# Substitutions in a nanobody against a molybdopterin synthase sulfur carrier subunit

The target was the molybdopterin synthase sulfur carrier subunit from a Thermanaeromonas species.

Target sequence: MEVKVSTILDLAQFLGTSELTVSVPAKATVMNVLEAVRELTGRDVREKIIAPETGDLKSFIRVFVEGRDVRFLQGLATPVNPGDTVLILPPAAGG

Starting nanobody, numbered sequentially along the chain: QVQLQESGGGLVQAGGSLRLSCAASGNTSSIRIVGWYRQAPGKEREFVAAILSSGLIVYADSVKGRFTISRDNAKNTVYLQMNSLKPEDTAVYYCASDADGYWGQGTQVTVSS

Computed backbone of the complex, before any changes:
């Protein structure tokens, strides 16, 4: 199934684009979407948004599935549906 | 290339309202996302609200139900209507888009008790 990934600021620069479409298995989660972004682009957004010490999203990163904040759902394990938009909002750029 | 300019900030009493504007110029057809961020003194810049070209709207939990983001495509302007303002909303507010990579000077919002 296909899922859109949208982002801005430093993450869009890191990916080289503000929008992608990725293919994921049925019953995929946000984590599977991030894995598919790496497979498609060679750029691993998980390095930018996941705290390595906890395996959870960094405190100032916001991730939404169809406008729902995954912090109030299942986090990276939140399921996605065909045609969903996963919006990743980075922290403010340094500076 | 896209340029964004914030305006509409000011001093307001708690419980009051302000409307911020984010005016876009340049290649505005390339914009898919416009977002508002804010930074209080001594704190990190935090997400406030965003609107996508698809019409999808997202809010930070702390402002949900009090702030409304909207877009006027004819004016290439995104608005943030801020109601029921609290002293905790005091910050410099910045807009950003997926088509630019720079922060502007922002617009100061000060909410007095």
């Amino acid at each position: 199934m296909e899922v859109k990934v949208s982002t801005i600021l430093d993450l869009a620069q890191f990916l080289g684009t503000s929008e992608l479409t990725v293919s994921v298995p049925a019953k995929a989660t946000v984590m599977n979407v991030l894995e598919a972004v790496r497979e498609l682009t060679g750029r691993d957004v998980r390095e930018k948004i996941i705290a390595p010490e906890t395996g959870d999203l960094k405190s100032f990163i916001r991730v939404f599935v169809e406008g729902r904040d995954v912090r109030f759902l299942q986090g990276l394990a939140t399921p996605v549906n065909p045609g969903d938009t996963v919006l990743i909002l980075p922290p403010a750029a340094g500076g | 290339q896209v340029q964004l300019q914030e305006s509409g900030g000011g001093l307001v009493q708690a419980g009051g309202s302000l409307r911020l504007s984010c005016a876009a110029s340049g290649n505005t057809s390339s914009i898919r996302i416009v977002g508002w961020y804010r930074q209080a003194p001594g704190k990190e810049r935090e997400f406030v609200a965003a609107i996508l070209s698809s019409g999808l709207i997202v809010y930070a939990d702390s402002v949900k139900g009090r702030f409304t983001i909207s877009r006027d495509n004819a004016k290439n302007t995104v608005y943030l209507q801020m109601n029921s303002l609290k002293p905790e909303d005091t910050a410099v507010y910045y807009c950003a888009s997926d088509a630019d990579g720079y922060w502007g000077q922002g617009t100061q919002v000060t909410v007095s008790s």

Every complex here was modelled, so structures and binding outcomes alike are predictions, not measurements.

## Leu56→Ile/Ala96→Met/Ala99→Thr

In the starting binder, Leu56 in CDR2 lay against target Glu66. In CDR3, Ala96 touched target Leu9 and Ala99 had no lasting contact. Predicted binding improved greatly, and this design became the baseline.

Ile56 kept Glu66 and added target Thr85, Met96 stayed on Leu9, and Thr99 found no steady partner, while binder Phe47 lost target Phe64. Isoleucine's branching may have fitted better, and methionine may have covered the hydrophobic Leu9 more fully, but the substitutions shared the credit.

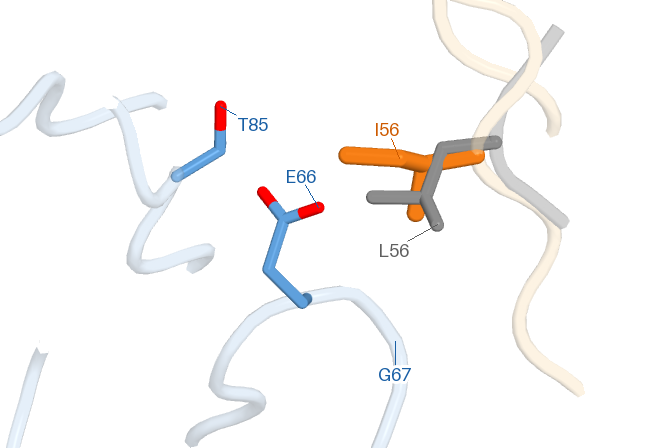
Leu56→Ile with target Glu66, Gly67 and Thr85, the old side chain in gray, the new in orange and the target's residues in blue. In every panel, a dashed line is a polar contact in that particular model; only those that persist from model to model count as bonds in the text.

## Val58→Leu/Asp98→Tyr

Binder Val58 in CDR2 sat among target Phe64, Gly67 and Leu87, and Asp98 in CDR3 hydrogen-bonded to target Ser18. Predicted binding was sharply reduced, with no reliable placement of the nanobody. The larger side chains may have crowded either site or broken the hydrogen bond.

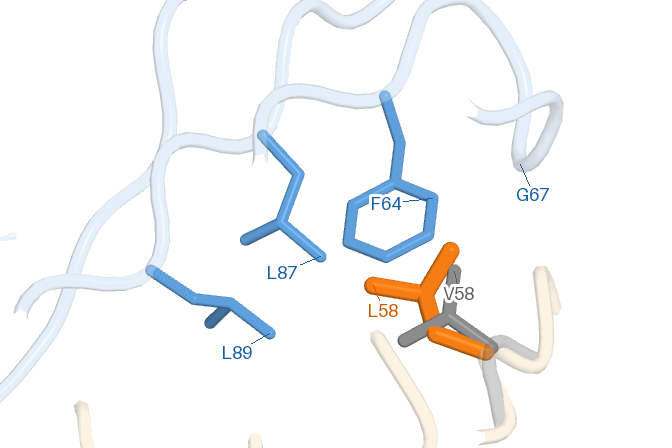
Val58→Leu, overlaid on the earlier design's pose, with target Phe64, Gly67, Leu87 and Leu89.

## Ile57→Leu/Ser97→Ala

Binder Ile57 only grazed target Gly67, as Ser97 did target Ile8. The pair greatly reduced predicted binding and left the pose uncertain. Such light contacts did not explain the loss.

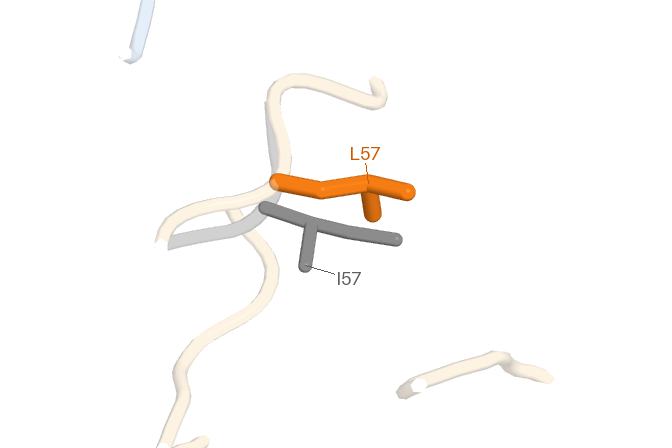
Ile57→Leu, with no target residue near enough to draw.

## Ile33→Val/Met96→Ala

Binder Ile33 in CDR1 rested on target Ser6, Thr7 and Ile8, while Met96 covered target Leu9. Predicted binding was much reduced, and no convincing complex emerged. Shortening both side chains probably removed nonpolar packing along this stretch.

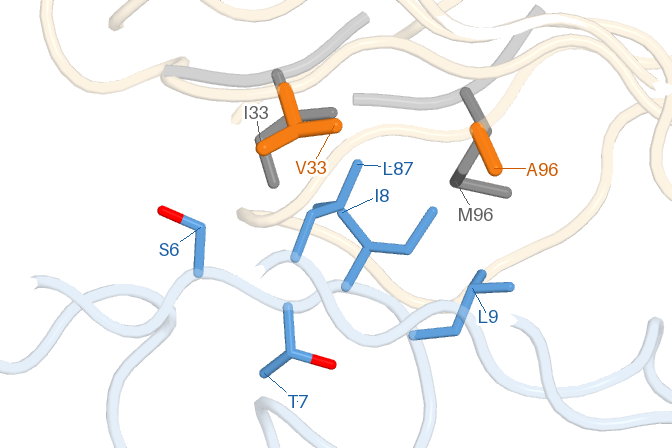
Ile33→Val/Met96→Ala with target Ser6, Thr7, Ile8, Leu9 and Leu87.

## Arg32→Gln/Leu52→Ile/Ile56→Met

Binder Arg32 in CDR1 formed a salt bridge with target Glu19. In CDR2, Leu52 touched target Leu87, and Ile56 touched target Glu66 and Thr85. The result was a large reduction in predicted binding.

Gln32 merely brushed target Ser18 and Glu19, Ile52 kept Leu87, and Met56 traded Thr85 for target Gly67 and Leu87. Binder Asp61 lost a salt bridge to target Arg71. The lost charge pairs may have outweighed gains elsewhere, including a hydrogen bond from binder Tyr37 to the backbone of target Pro90.

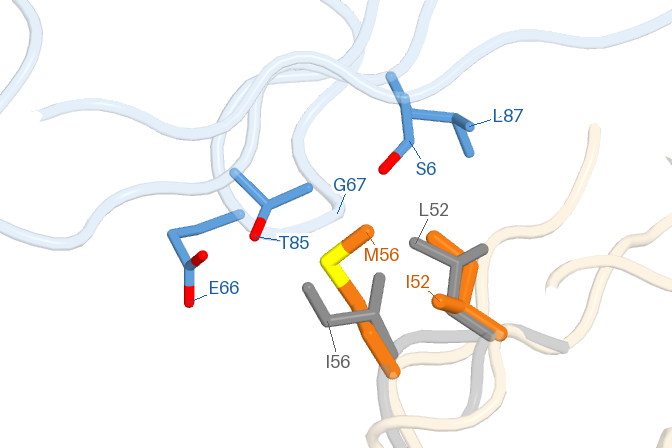
Leu52→Ile/Ile56→Met with target Ser6, Glu66, Gly67, Thr85 and Leu87.

## Arg32→Asn/Val58→Glu

Binder Arg32 paired with target Glu19, and Val58 met target Phe64, Gly67 and Leu87. Predicted binding was strongly reduced, without a dependable pose. Removing a salt bridge and putting a carboxylate on a hydrophobic patch were both plausible costs.

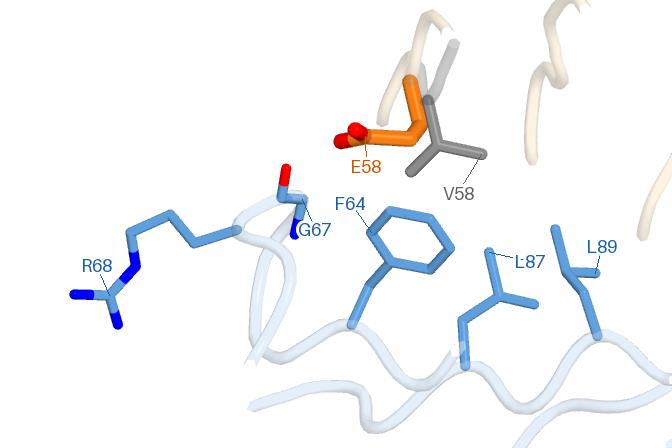
Val58→Glu with target Phe64, Gly67, Arg68, Leu87 and Leu89.

## Ile33→Leu/Ser97→Ile/Gly101→His

Binder Ile33 lay along target Ser6 to Ile8, while Ser97 and Gly101 in CDR3 skimmed target Ile8 and Gln13, respectively. These substitutions greatly reduced predicted binding, and the complex was poorly defined. Altered branching at 33 or extra bulk in CDR3 may have disturbed the fit.

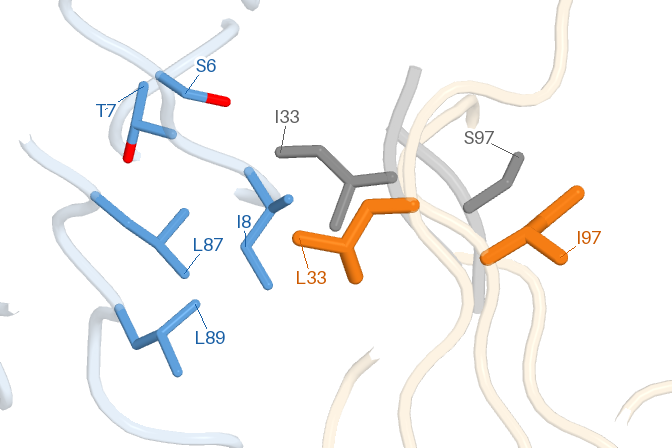
Ile33→Leu/Ser97→Ile with target Ser6, Thr7, Ile8, Leu87 and Leu89.

## Ile33→Val/Val34→Met/Met96→Ala

Binder Ile33 and Met96 together spanned target Ser6 to Leu9, whereas Val34 had no steady contact. Predicted binding was far below the baseline's, with no trustworthy pose. Adding Met34 did not rescue the two shortened side chains, which probably left the same gaps as before.

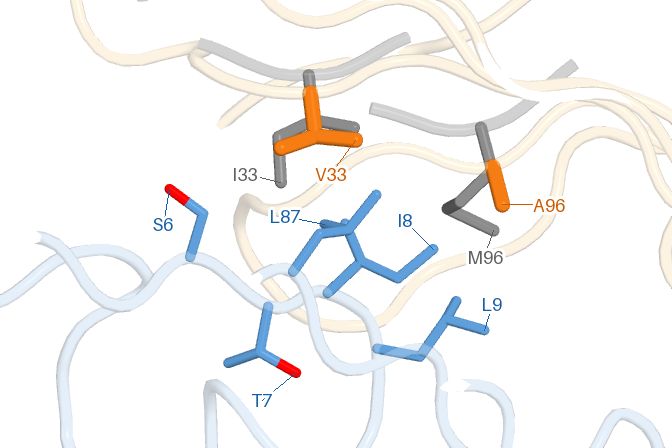
Ile33→Val/Met96→Ala beside target Ser6 to Leu9 and Leu87.

## Val58→Met/Met96→Leu

Binder Val58 contacted target Phe64, Gly67 and Leu87, and Met96 contacted target Leu9. Predicted binding was heavily reduced, and the nanobody could not be placed with confidence. Both replacements were hydrophobic, suggesting that shape also mattered at one or both sites.

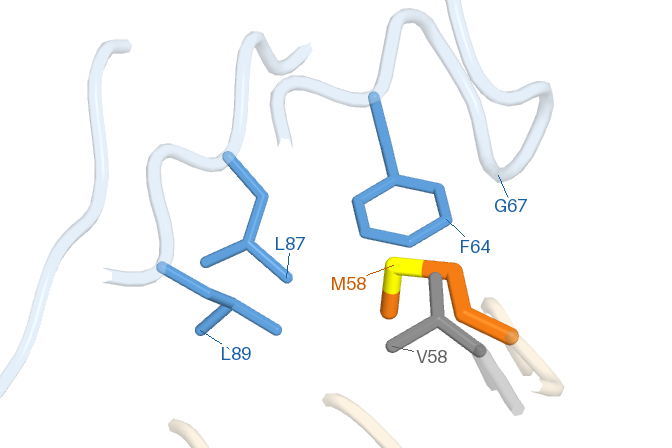
Val58→Met with target Phe64, Gly67, Leu87 and Leu89.

## Ile57→Val/Ser97→Asp

Binder Ile57 and Ser97 lightly touched target Gly67 and Ile8, respectively. A large reduction in predicted binding followed. Val57 still grazed Gly67, Asp97 had no steady contact, and binder Asp98 gained one with Ile8. These small shifts explained little, though adjacent aspartates may have unsettled CDR3.

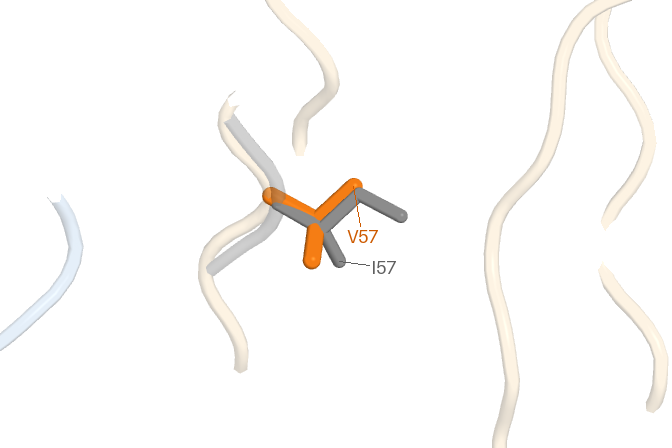
Ile57→Val, with no target residue close enough to show.

## Ile56→Leu/Met96→Ala

Binder Ile56, on target Glu66 and Thr85, and Met96, on target Leu9, reverted to their starting residues. Predicted binding was greatly reduced, and no reliable pose remained. Only Thr99 distinguished this design from the start, so the earlier gain probably depended on Ile56, Met96 or both.

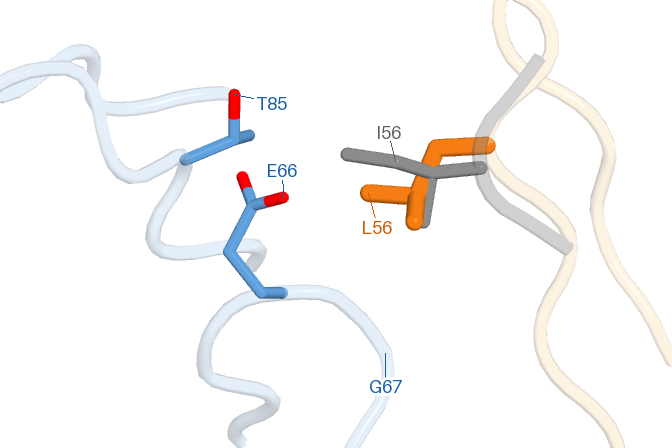
Ile56→Leu with target Glu66, Gly67 and Thr85.

## Arg32→Lys/Ser53→Arg

Binder Arg32 was salt-bridged to target Glu19, and Ser53 in CDR2 had no regular partner. The pair improved predicted binding and was carried into the baseline.

Lys32 still lay against Glu19, although without the salt bridge, and Arg53 made no steady contact. The contacts did not explain the gain, but that particular bridge appeared dispensable.

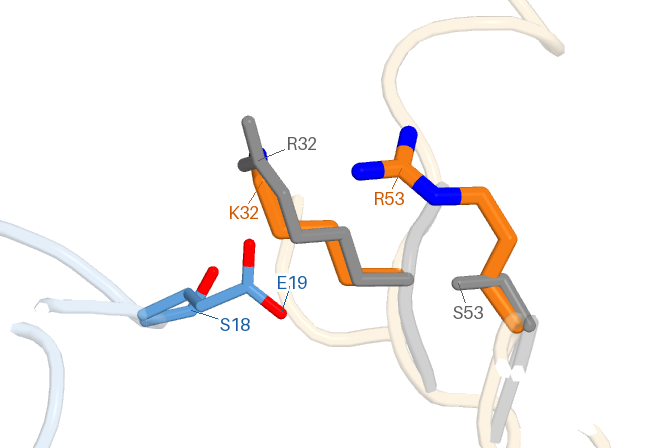
Arg32→Lys/Ser53→Arg with target Ser18 and Glu19.

## Ser29→Arg/Ile56→Leu

Binder Ser29 in CDR1 had no lasting contact, while Ile56 touched target Glu66 and Thr85. Predicted binding was reduced, so the baseline stood. Arg29 found no partner and Leu56 kept both neighbours, leaving the cause unclear. A subtle preference for isoleucine's shape was one possibility.

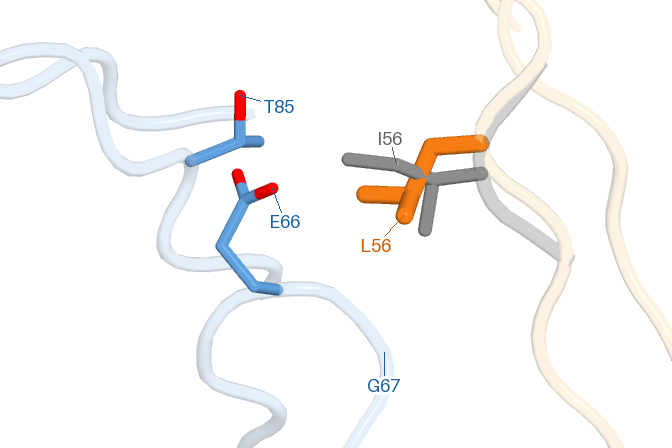
Ile56→Leu beside target Glu66, Gly67 and Thr85.

## Ser54→Asn/Ile57→Val

In the binder's CDR2, Ser54 had no steady contact and Ile57 brushed target Gly67. Predicted binding improved, and both substitutions joined the baseline.

Asn54 hydrogen-bonded to target Thr85, while Val57 kept the light touch on Gly67. The amide's longer reach was a likely benefit, though it was not tested alone. Tolerance of Val57 here also pointed to Asp97 as the problem in the earlier Ile57→Val/Ser97→Asp design.

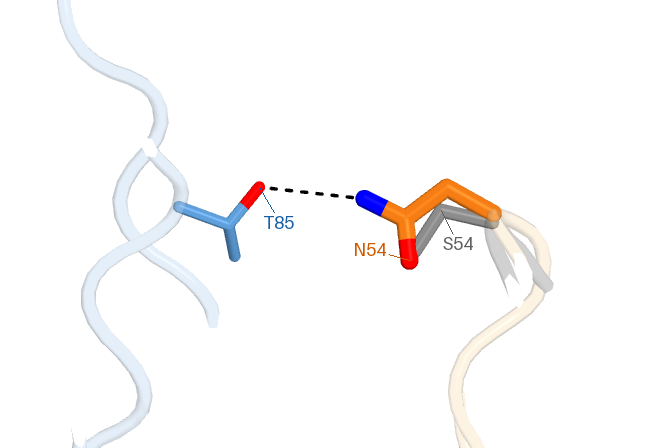
Ser54→Asn with target Thr85.

## Ser97→Arg/Asp98→Tyr

Binder Ser97 skimmed target Ile8, and Asp98 hydrogen-bonded to target Ser18. Predicted binding was sharply reduced and the pose became uncertain. Two bulky residues may have distorted CDR3 and cost it that bond.

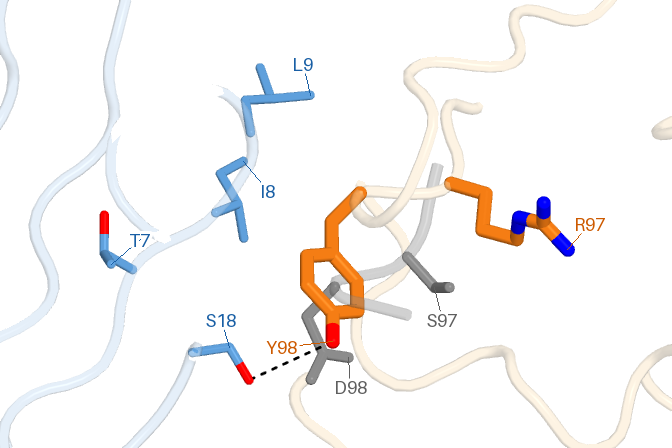
Ser97→Arg/Asp98→Tyr with target Thr7, Ile8, Leu9 and Ser18.

## Ile33→Asn/Asn54→Leu

Binder Ile33 rested on target Ser6 to Ile8, and Asn54 bonded to target Thr85. The design showed much reduced predicted binding and no convincing complex. Either substitution could have been responsible, since asparagine offers less nonpolar surface and leucine's side chain cannot hydrogen-bond.

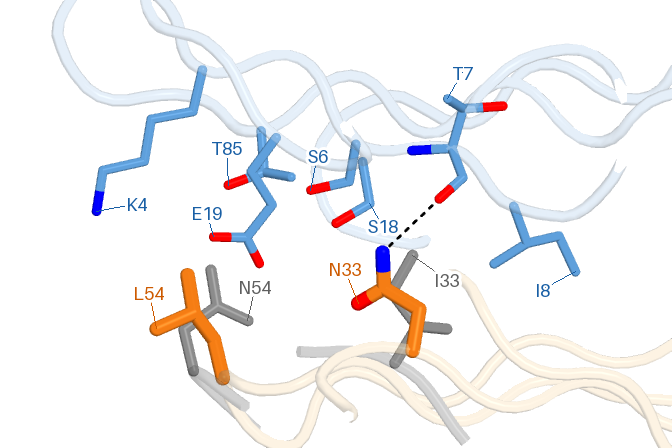
Ile33→Asn/Asn54→Leu with target residues including Ser6, Thr7, Ile8 and Thr85.

## Lys32→Tyr/Ile56→Val/Tyr59→Gln

Binder Lys32 touched target Glu19, Ile56 met target Glu66 and Thr85, and Tyr59 grazed target Arg62 and Phe64. Predicted binding was greatly reduced, with no dependable placement. Losing the positive charge near Glu19 or trimming CDR2's packing may have contributed.

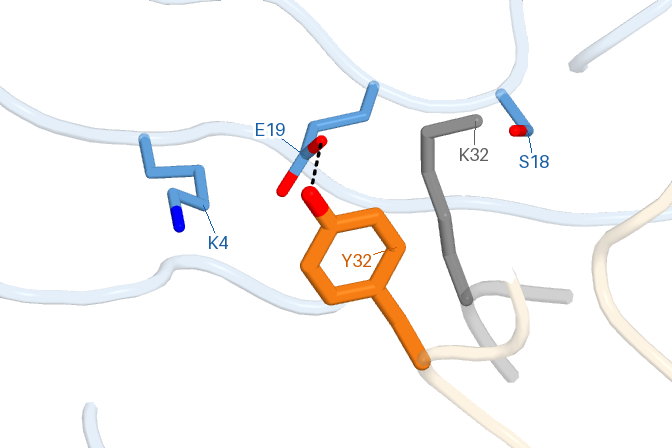
Lys32→Tyr with target Lys4, Ser18 and Glu19.

## Ile33→Trp/Asp98→Tyr

Binder Ile33 covered target Ser6 to Ile8, and Asp98 held its hydrogen bond to target Ser18. Together the substitutions strongly reduced predicted binding and left the complex ill defined. The aromatic rings were probably too large for one or both sites.

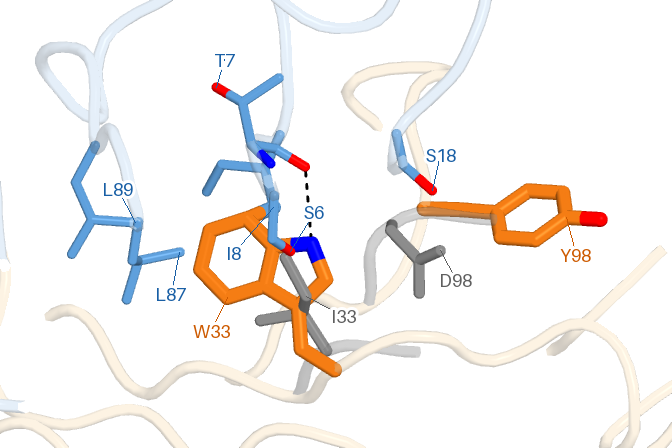
Ile33→Trp/Asp98→Tyr with target Ser6, Thr7, Ile8, Ser18, Leu87 and Leu89.

## The final design and what the predictions favored

The best design carried Arg32→Lys/Ser53→Arg/Ser54→Asn/Leu56→Ile/Ile57→Val/Ala96→Met/Ala99→Thr. Its interface was confidently modelled, and its predicted binding was greatly improved over the start.

Final sequence: QVQLQESGGGLVQAGGSLRLSCAASGNTSSIKIVGWYRQAPGKEREFVAAILRNGIVVYADSVKGRFTISRDNAKNTVYLQMNSLKPEDTAVYYCMSDTDGYWGQGTQVTVSS

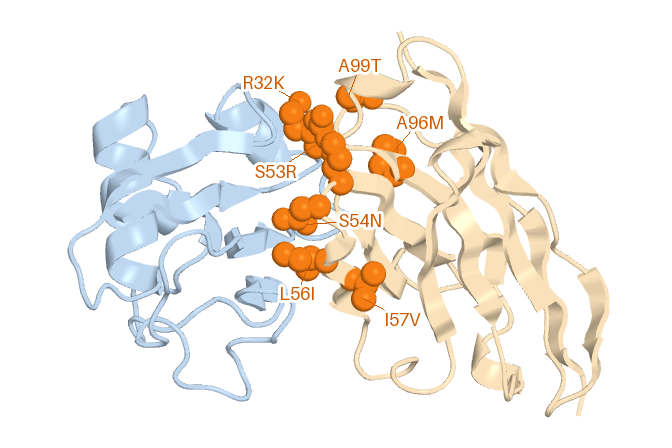
The final complex, with the target pale blue, the binder pale orange and side chains that differ from the start as orange spheres.

The predictions favored closely fitting hydrophobic side chains on two target patches. Binder Ile33 and Met96, with framework Tyr37 and Trp103, covered target Ser6 to Leu9. Binder Phe47, Leu52, Ile56 and Val58 covered the surface around target Phe64, Glu66, Thr85, Leu87 and Leu89.

Around these patches, the favored binder had a positive residue at 32 beside target Glu19, and hydrogen bonds from Asn54 to target Thr85 and from Asp98 to target Ser18. Its framework Asp61 formed salt bridges with target Arg62 and Arg71.

Substitutions always came in groups, so lessons about single positions remain inferences. With that caveat, the predictions argued against replacing binder Ile33, Ile56, Val58, Met96 or Ser97, even with similar residues, and against a neutral residue at 32 or tyrosine at 98.